The starting design is a helical minibinder of 93 residues, modelled against a RES domain-containing protein from Bacteroidota. Every structure and outcome here comes from prediction, and no binding has been measured.

The target sequence: MKVYRISKTEYAKDLGGTGAKLYGGRWNHIDTPCIYTSESRALAVLEYSVNINIEYIPKDLSLCVFEIDDKYLHEITPNEIPTNWNATPSPYSTKTMGTELFKNNIGIIKAPSIVIPEEYNFILNPSLIEKAFQLIEIKNFNYDLRIKNF

The starting binder: MKPSEMKAKALDVIANSSKLSAKELQDAAIEALRVLLEEAEKNPKMDKAYDKASSLVEKVAMMHGNSEDVLKKALVKVLKREAEYLEEAEKLQ

Computed backbone of the complex, before any changes:
């Protein structure tokens, strides 16, 4: 199965999850490395778009394509998901849940997108690189500024 | 590090921000966030403060291609908010 990430070209080959480790994300606390990807190119663009400042969209972006093995996948189900999972700012509850799954050596978290709740993001555990997932392609990506110009 | 000690460090970094790089301000903001995470682990009343601080740090991380001056101004604002949250944590001791 293929999953997708938009990143700065200079960080496209960083498979250590360094950004999420330094800054946190919805499904990880700081100091827990992981890689945020989306089920489609369109969703990856939307996820990138909600997190950037329109005045400073970088010119050197890449689309990163990962192959994932769903054998290593843990799906966060409606029964286990925190009721506040879609809150803004990202809640302590979802950060804790994702962090604990990665500490228990889960390779891939399948979680609903806050942007498109019927679609999924796939958060990759760098400790399982080459087992659970591989980076298979990096392509130049031209961001259309009309996407963020609301 | 105790919330009071990190608050004092954050205020010192803010006061000296003109002499510091964006990287140095960013390192201080992340250090403050790490202290706030430790406090949230001890006391659920700090969960929302940590969530807000984490969001502010994450947003600055997404300011790709910004000038050093723009990044430093954003990081000073983050550090000021974190100092407020560290004061809140101090009062809960």
């Amino acid at each position: 199965m293929k999953v997708y990430r938009i990143s700065k070209t200079e960080y496209a080959k960083d498979l250590g999850g360094t950004g999420a480790k330094l800054y946190g994300g919805r499904w990880n606390h700081i100091d827990t490395p992981c890689i945020y990807t989306s089920e489609s190119r369109a969703l990856a663009v939307l996820e990138y778009s909600v997190n950037i400042n329109i005045e400073y969209i970088p010119k050197d972006l890449s689309l990163c394509v990962f192959e994932i093995d769903d054998k290593y996948l843990h799906e966060i189900t409606p029964n286990e998901i925190p009721t506040n999972w879609n809150a803004t700012p990202s809640p302590y509850s979802t950060k804790t849940m994702g962090t604990e799954l990665f500490k228990n050596n889960i390779g891939i978290i399948k979680a609903p997108s806050i942007v498109i709740p019927e679609e999924y993001n796939f958060i990759l555990n760098p400790s399982l690189i080459e087992k659970a997932f591989q980076l298979i392609e990096i392509k130049n990506f031209n961001y259309d500024l009309r996407i963020k110009n609301f | 590090m105790k919330p009071s000690e990190m608050k004092a460090k954050a205020l010192d970094v803010i006061a000296n921000s003109s002499k510091l790089s964006a990287k140095e301000l960013q390192d201080a903001a992340i250090e403050a966030l790490r202290v706030l995470l430790e406090e949230a682990e001890k006391n659920p009343k700090m969960d929302k403060a940590y969530d807000k601080a984490s969001s502010l740090v994450e947003k600055v991380a997404m300011m790709h291609g910004n000038s050093e001056d723009v990044l430093k101004k954003a990081l000073v604002k983050v550090l000021k908010r974190e100092a407020e949250y560290l004061e809140e944590a101090e009062k809960l001791q």

The binder sits on the target mainly through its second and third helices. From helix 2, Gln26 and Ile30 meet target Tyr23, while Leu33, Arg34 and Leu37 gather around a target loop made of His29, Ile30 and Asp31. (Both chains have an Ile30.) From helix 3, Asp47, Tyr50 and Asp51 surround target Tyr92. Farther along, the binder's His64 rests against target Lys8 and Pro58. Each step mutates the parent sequence, meaning the best design so far.

What happens with D51F/A61Y, two aromatic substitutions in helix 3? The variant scores far below the parent sequence. Binder Asp51 originally lies against target Pro91 and hydrogen-bonds to the Tyr92 backbone, while Ala61 touches target Tyr23. The variant cannot be placed reliably, so crowding by the new rings is only a possible explanation.

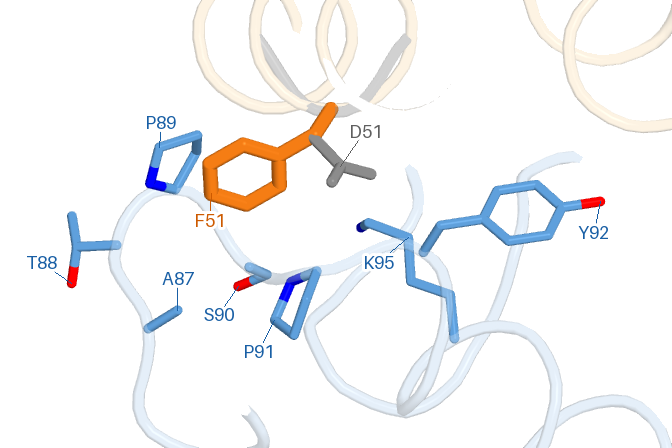
D51F laid onto the parent's pose near target Pro91, Tyr92 and Lys95, with the old side chain gray, the new one orange and target residues blue. The close-ups each come from a single predicted structure, whose polar contacts are dashed; the discussion ignores those that don't recur across predictions.

How does R34K/Y50F fare? It scores below the parent. Lys34 keeps arginine's salt bridge to target Asp31. Phe50 keeps tyrosine's packing but has no hydroxyl to hydrogen-bond with target His29. Either that loss or lysine's different geometry could be responsible.

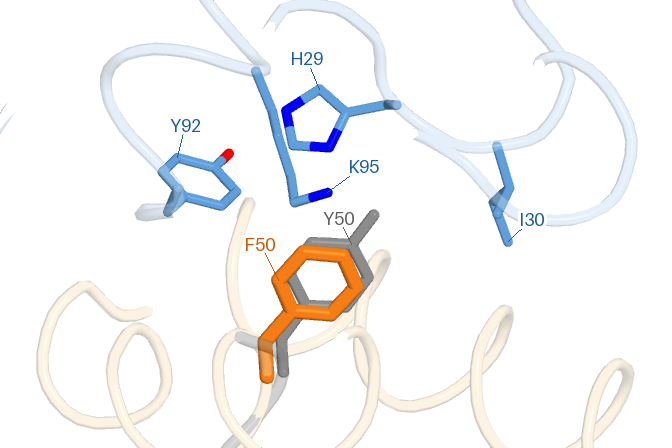
Y50F beside target His29, Tyr92 and Lys95.

And R34E/D51N, which alters two charges? This pair scores far below the parent, and its position on the target is uncertain. Glu34 puts a negative charge where arginine pairs with target Asp31, so repulsion is plausible. The effect of neutralizing Asp51, next to target Tyr92, cannot be separated out.

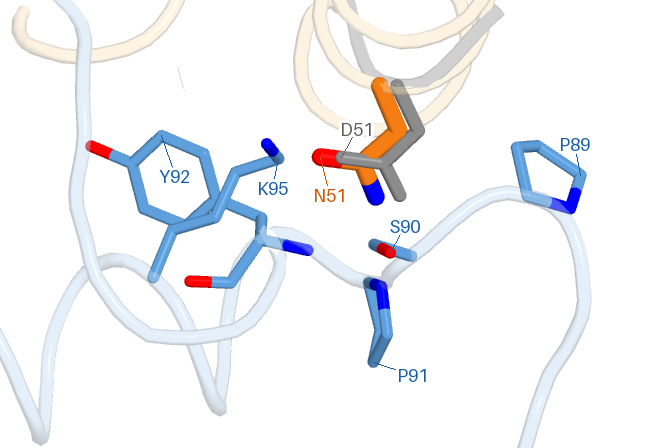
D51N near target Pro91, Tyr92 and Lys95.

What does Y50Q/S54D do to helix 3? The design lands far below the parent. Tyr50 and Ser54 hydrogen-bond to target His29 and Lys95 respectively, and the tyrosine ring also lies against target Tyr92. No dependable arrangement emerges for the variant, though glutamine would probably struggle to replace that broad ring.

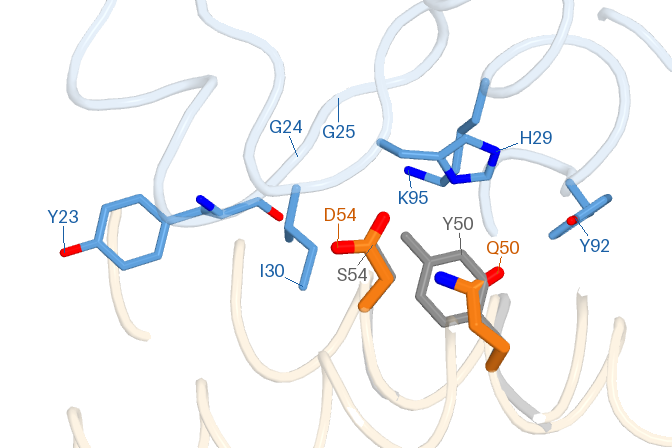
Y50Q/S54D laid onto the parent's pose, near target His29, Tyr92 and Lys95.

Where does L33I/R34N come out? Far below the parent, with no trustworthy placement. Both original residues lean on target Ile30. Asparagine is shorter than arginine and uncharged, so it cannot keep the salt bridge to target Asp31, and isoleucine's branch near the backbone may suit the helix less well.

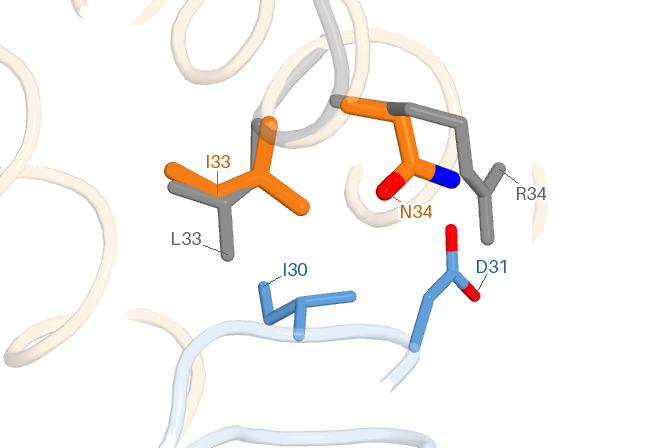
L33I/R34N next to target Ile30 and Asp31.

What about R34H/A61G? It scores above the parent and becomes the new parent sequence. His34 still rests on target Ile30 and reaches Asp31 with a hydrogen bond in place of the salt bridge. Gly61 only grazes target Tyr23, and binder Gln26 also stops packing against that ring. These contacts do not explain the gain.

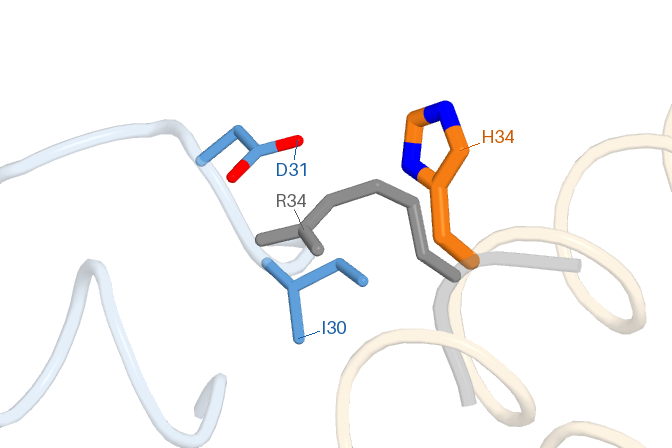
R34H alongside target Ile30 and Asp31.

How does E41N/S55D compare? It scores below the parent. Glu41 and Ser55 hardly reach the target, whereas Asn41 hydrogen-bonds to target Tyr92 and Asp55 presses against target Pro89. Added contact need not be favorable: an aspartate beside a nonpolar proline may give up water without gaining a partner.

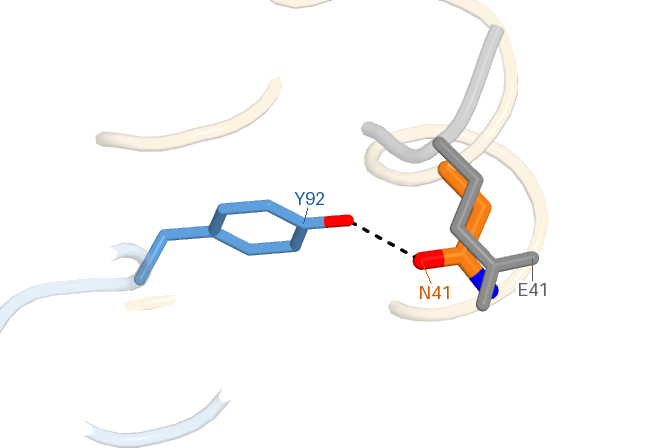
E41N beside target Tyr92.

What comes of E41W/H64E? The score falls far below the parent's. Trp41 gains packing and a hydrogen bond with target Tyr92. In the binder's loop, Glu64 exchanges histidine's packing against target Lys8 and Tyr11 for hydrogen bonds to Tyr11 and Tyr23, plus a backbone one with Lys8. The lost packing may matter, but the contacts give no clear cause.

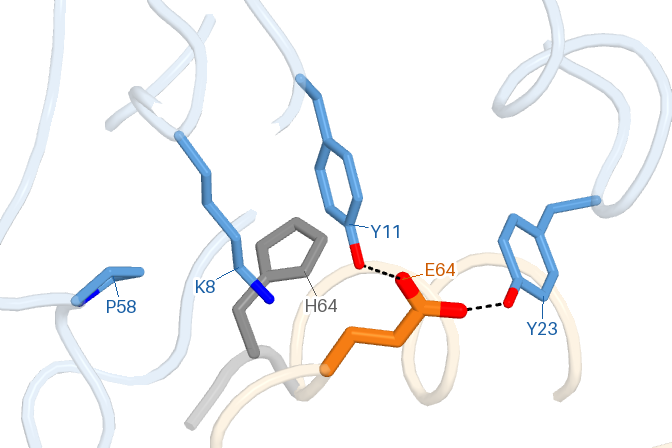
H64E among target Lys8, Tyr11, Tyr23 and Pro58.

How do the two tyrosines of D51Y/S54Y do? They score far below the parent, and the modelled complex is unreliable. They replace small side chains that hydrogen-bond to the target's Tyr92 backbone and to Lys95. As with D51F, a ring may be too bulky here, although neither step tests position 51 alone.

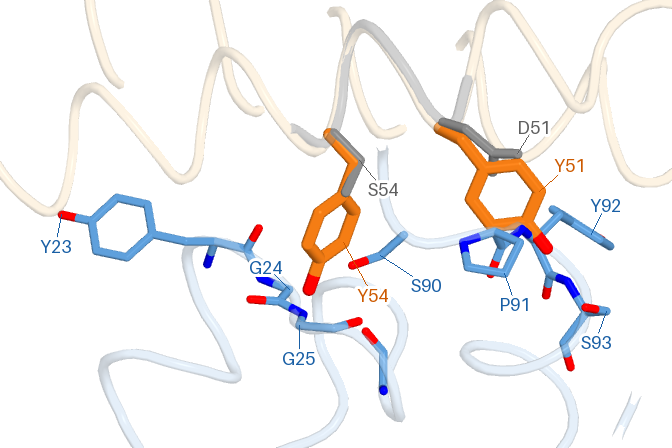
D51Y/S54Y laid onto the parent's pose, near target Gly24, Gly25, Pro91 and Tyr92.

What is the effect of L37D/N66S? The variant scores far below the parent and finds no convincing seat on the target. In the parent, Leu37 covers target His29 and Ile30, and Asn66 touches target Tyr56. Putting a charge into leucine's nonpolar contact is a likely cost.

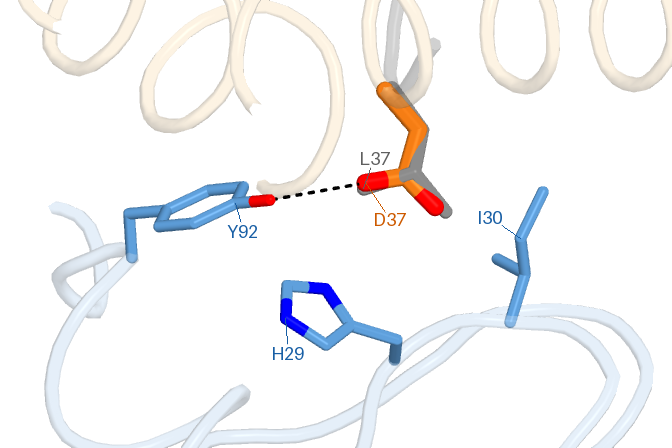
L37D near target His29, Ile30 and Tyr92.

And D51I/N66M? It scores about level with the parent, which stays in place. Ile51 gives up the hydrogen bond to the target's Tyr92 backbone but extends its packing to target Pro89 and Lys95. Met66 keeps the contact with target Tyr56. Broader packing may offset the missing bond, so aspartate does not appear essential at 51.

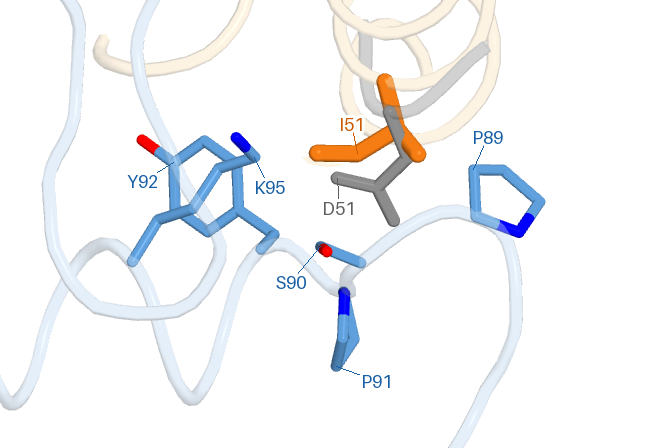
D51I beside target Pro89, Pro91, Tyr92 and Lys95.

What happens when the loop takes H64I/N66K? The result is far below the parent. Ile64 keeps target Tyr11 but loses Lys8, while Lys66 stays on target Tyr56 and adds a hydrogen bond to the Glu55 backbone. Binder Glu58 even gains a salt bridge with target Lys95. Both replacements of His64 accompany large drops, which suggests that histidine fits this spot.

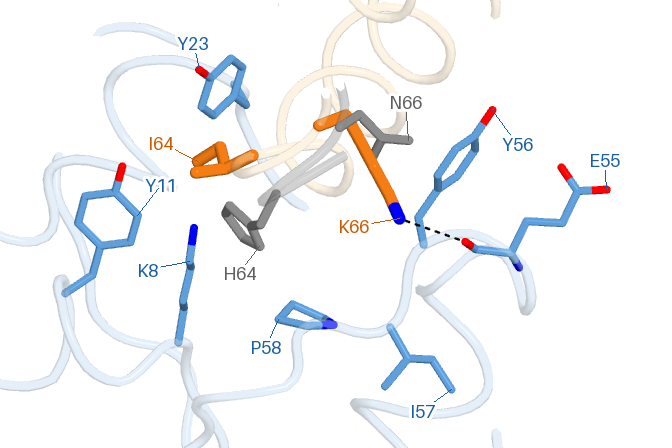
H64I/N66K among target Lys8, Tyr11, Glu55 and Tyr56.

Where does L33V/D51N land? It scores far below the parent. Val33 still touches target Ile30, and the binder's Asn51 reproduces aspartate's contacts with target Pro91 and Tyr92, hydrogen bond included. The contacts leave this drop unexplained.

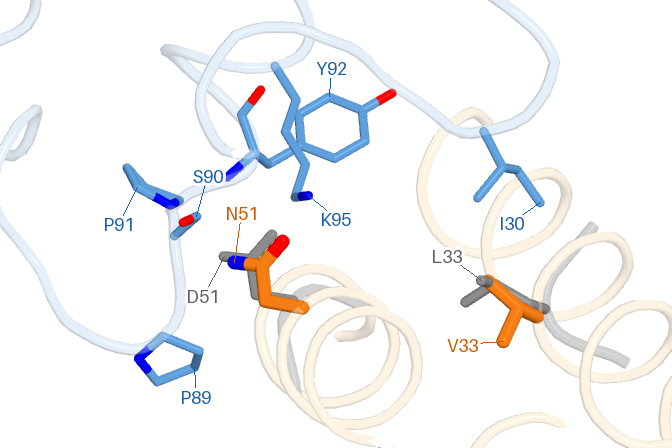
L33V/D51N with target Ile30, Pro91 and Tyr92.

What does D47I/L75W bring? It scores far above the parent, and both mutations are carried forward. Ile47 replaces a charged side chain against target Tyr92 with a nonpolar one, a natural partner for an aromatic ring. On helix 4, where Leu75 makes no consistent contact, the larger Trp75 reaches target Tyr23. Binder Gln26 and Ile30 also pack against that tyrosine again, with Ile30 adding target Leu22. Better coverage of both tyrosines may explain the gain, but neither mutation can be credited alone.

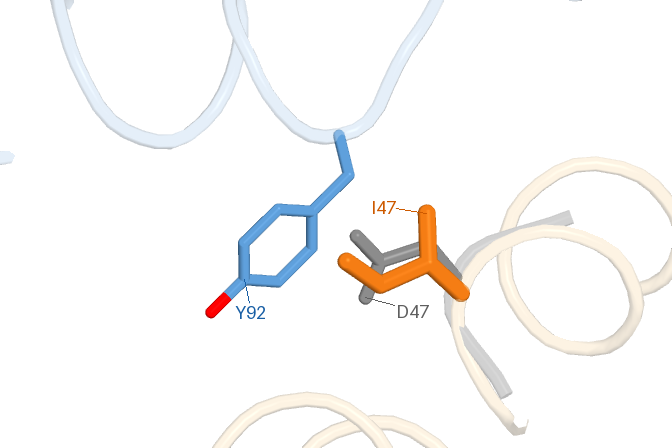
D47I beside target Tyr92.

How does L33Y/Y50H measure up? It scores roughly the same as the parent and is not kept. Tyr33 takes over leucine's contact with target Ile30. His50 stays on target Tyr92 but loses His29, so that hydrogen bond seems dispensable here. Binder Ile30 shifts from target Leu22 and Tyr23 to target Ile30, joined by binder Val57, and these gains and losses may cancel.

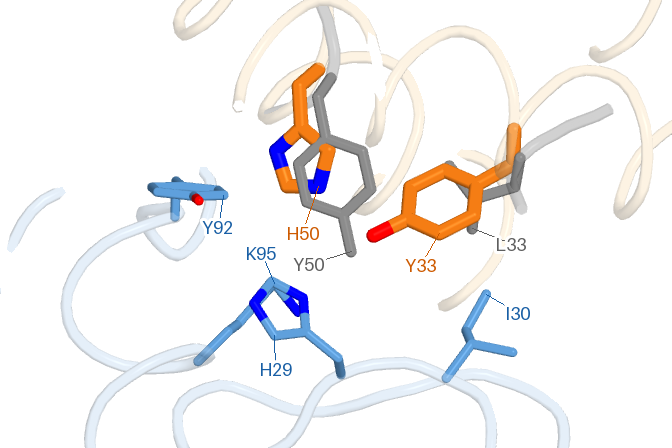
L33Y/Y50H near target His29, Ile30 and Tyr92.

What about H34M/L37N on helix 2? This one scores far below the parent. Met34 touches target Ile30 and Asp31 without histidine's hydrogen bond. Asn37 only brushes target His29 and Tyr92, both of which leucine packs against. Together with L37D, this suggests that a short polar side chain is a poor match at 37.

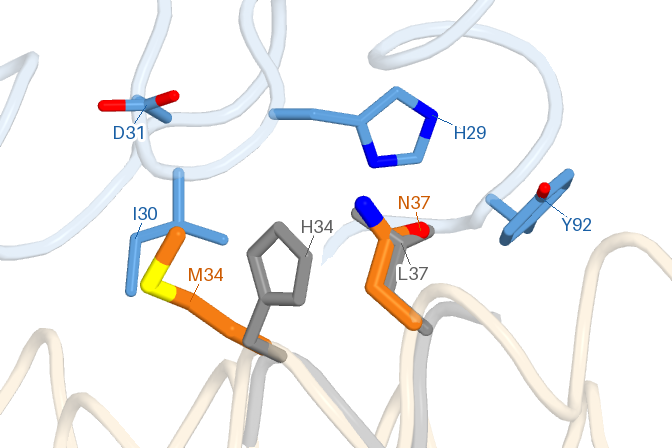
H34M/L37N with target His29, Ile30, Asp31 and Tyr92.

How does the design respond to I30E/H34F? Its score drops far below the parent's. Glu30 keeps target Leu22 but trades Tyr23 for target Ile30, leaving a charge among nonpolar neighbors. Phe34 loses target Ile30 and meets Asp31 with a ring that cannot hydrogen-bond to it. Either mismatch could contribute.

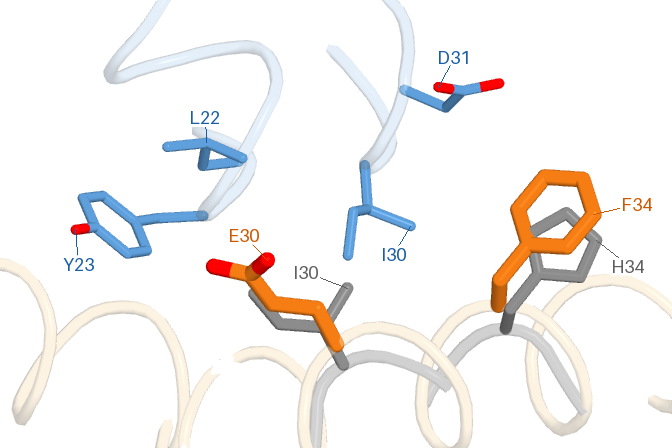
I30E/H34F near target Leu22, Tyr23, Ile30 and Asp31.

And what does H34R/N66A do? It scores above the parent and replaces it. Arg34 restores the salt bridge to target Asp31 while staying on target Ile30. Ala66 settles against target Tyr56, which Asn66 scarcely reaches in the parent. Swaps between arginine and histidine accompany gains in both directions, each with a second mutation, so their order of merit remains open.

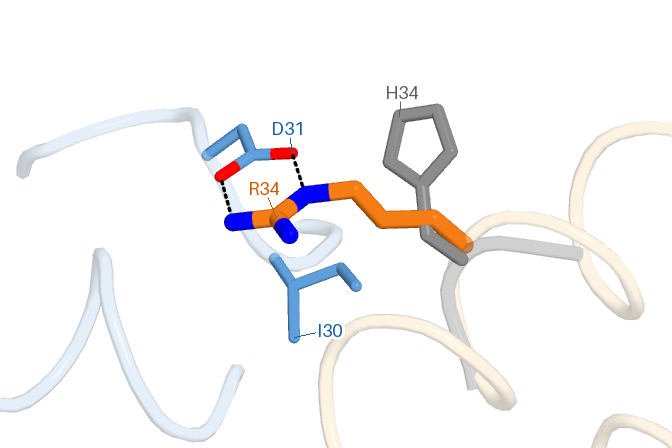
H34R alongside target Ile30 and Asp31.

That variant is the best overall. It carries D47I/A61G/N66A/L75W relative to the start, scores far above it and has a confidently predicted interface.

Its sequence: MKPSEMKAKALDVIANSSKLSAKELQDAAIEALRVLLEEAEKNPKMIKAYDKASSLVEKVGMMHGASEDVLKKAWVKVLKREAEYLEEAEKLQ

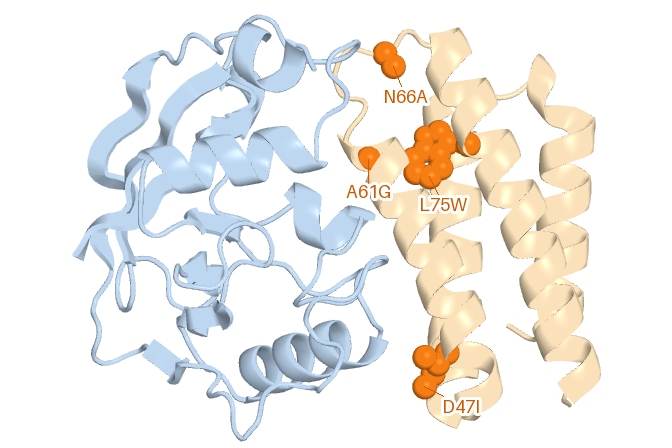
The whole final complex, with the target pale blue, the binder pale orange and side chains that differ from the start as orange spheres.

For this target, the predictions favor a binder that covers two tyrosines with largely nonpolar side chains. Target Tyr92 is met by binder Leu37, Ala40, Ile47 and a ring at 50, where tyrosine serves and histidine is tolerated alongside Tyr33. Target Tyr23 is met by binder Trp75 and Val57, with a hydrogen bond from Gln26 and with binder Ile30 on neighboring target Leu22. Position 34 does best with arginine or histidine, which both lie on target Ile30 and make a polar link to Asp31. In the binder's loop, the favored combination is histidine at 64 and a small alanine at 66 against target Tyr56.

Because mutations come in pairs, the cautions are inferences. The predictions disfavor acidic residues at binder positions 30, 34 and 37, short polar ones at 34 and 37, and nonpolar ones facing target Asp31. They also argue against losing the ring at 50, replacing His64, or putting bulky aromatics at 51 and 54. Extra hydrogen bonds alone do not reliably lift a design, so check that each side chain suits the size and polarity of the patch it covers.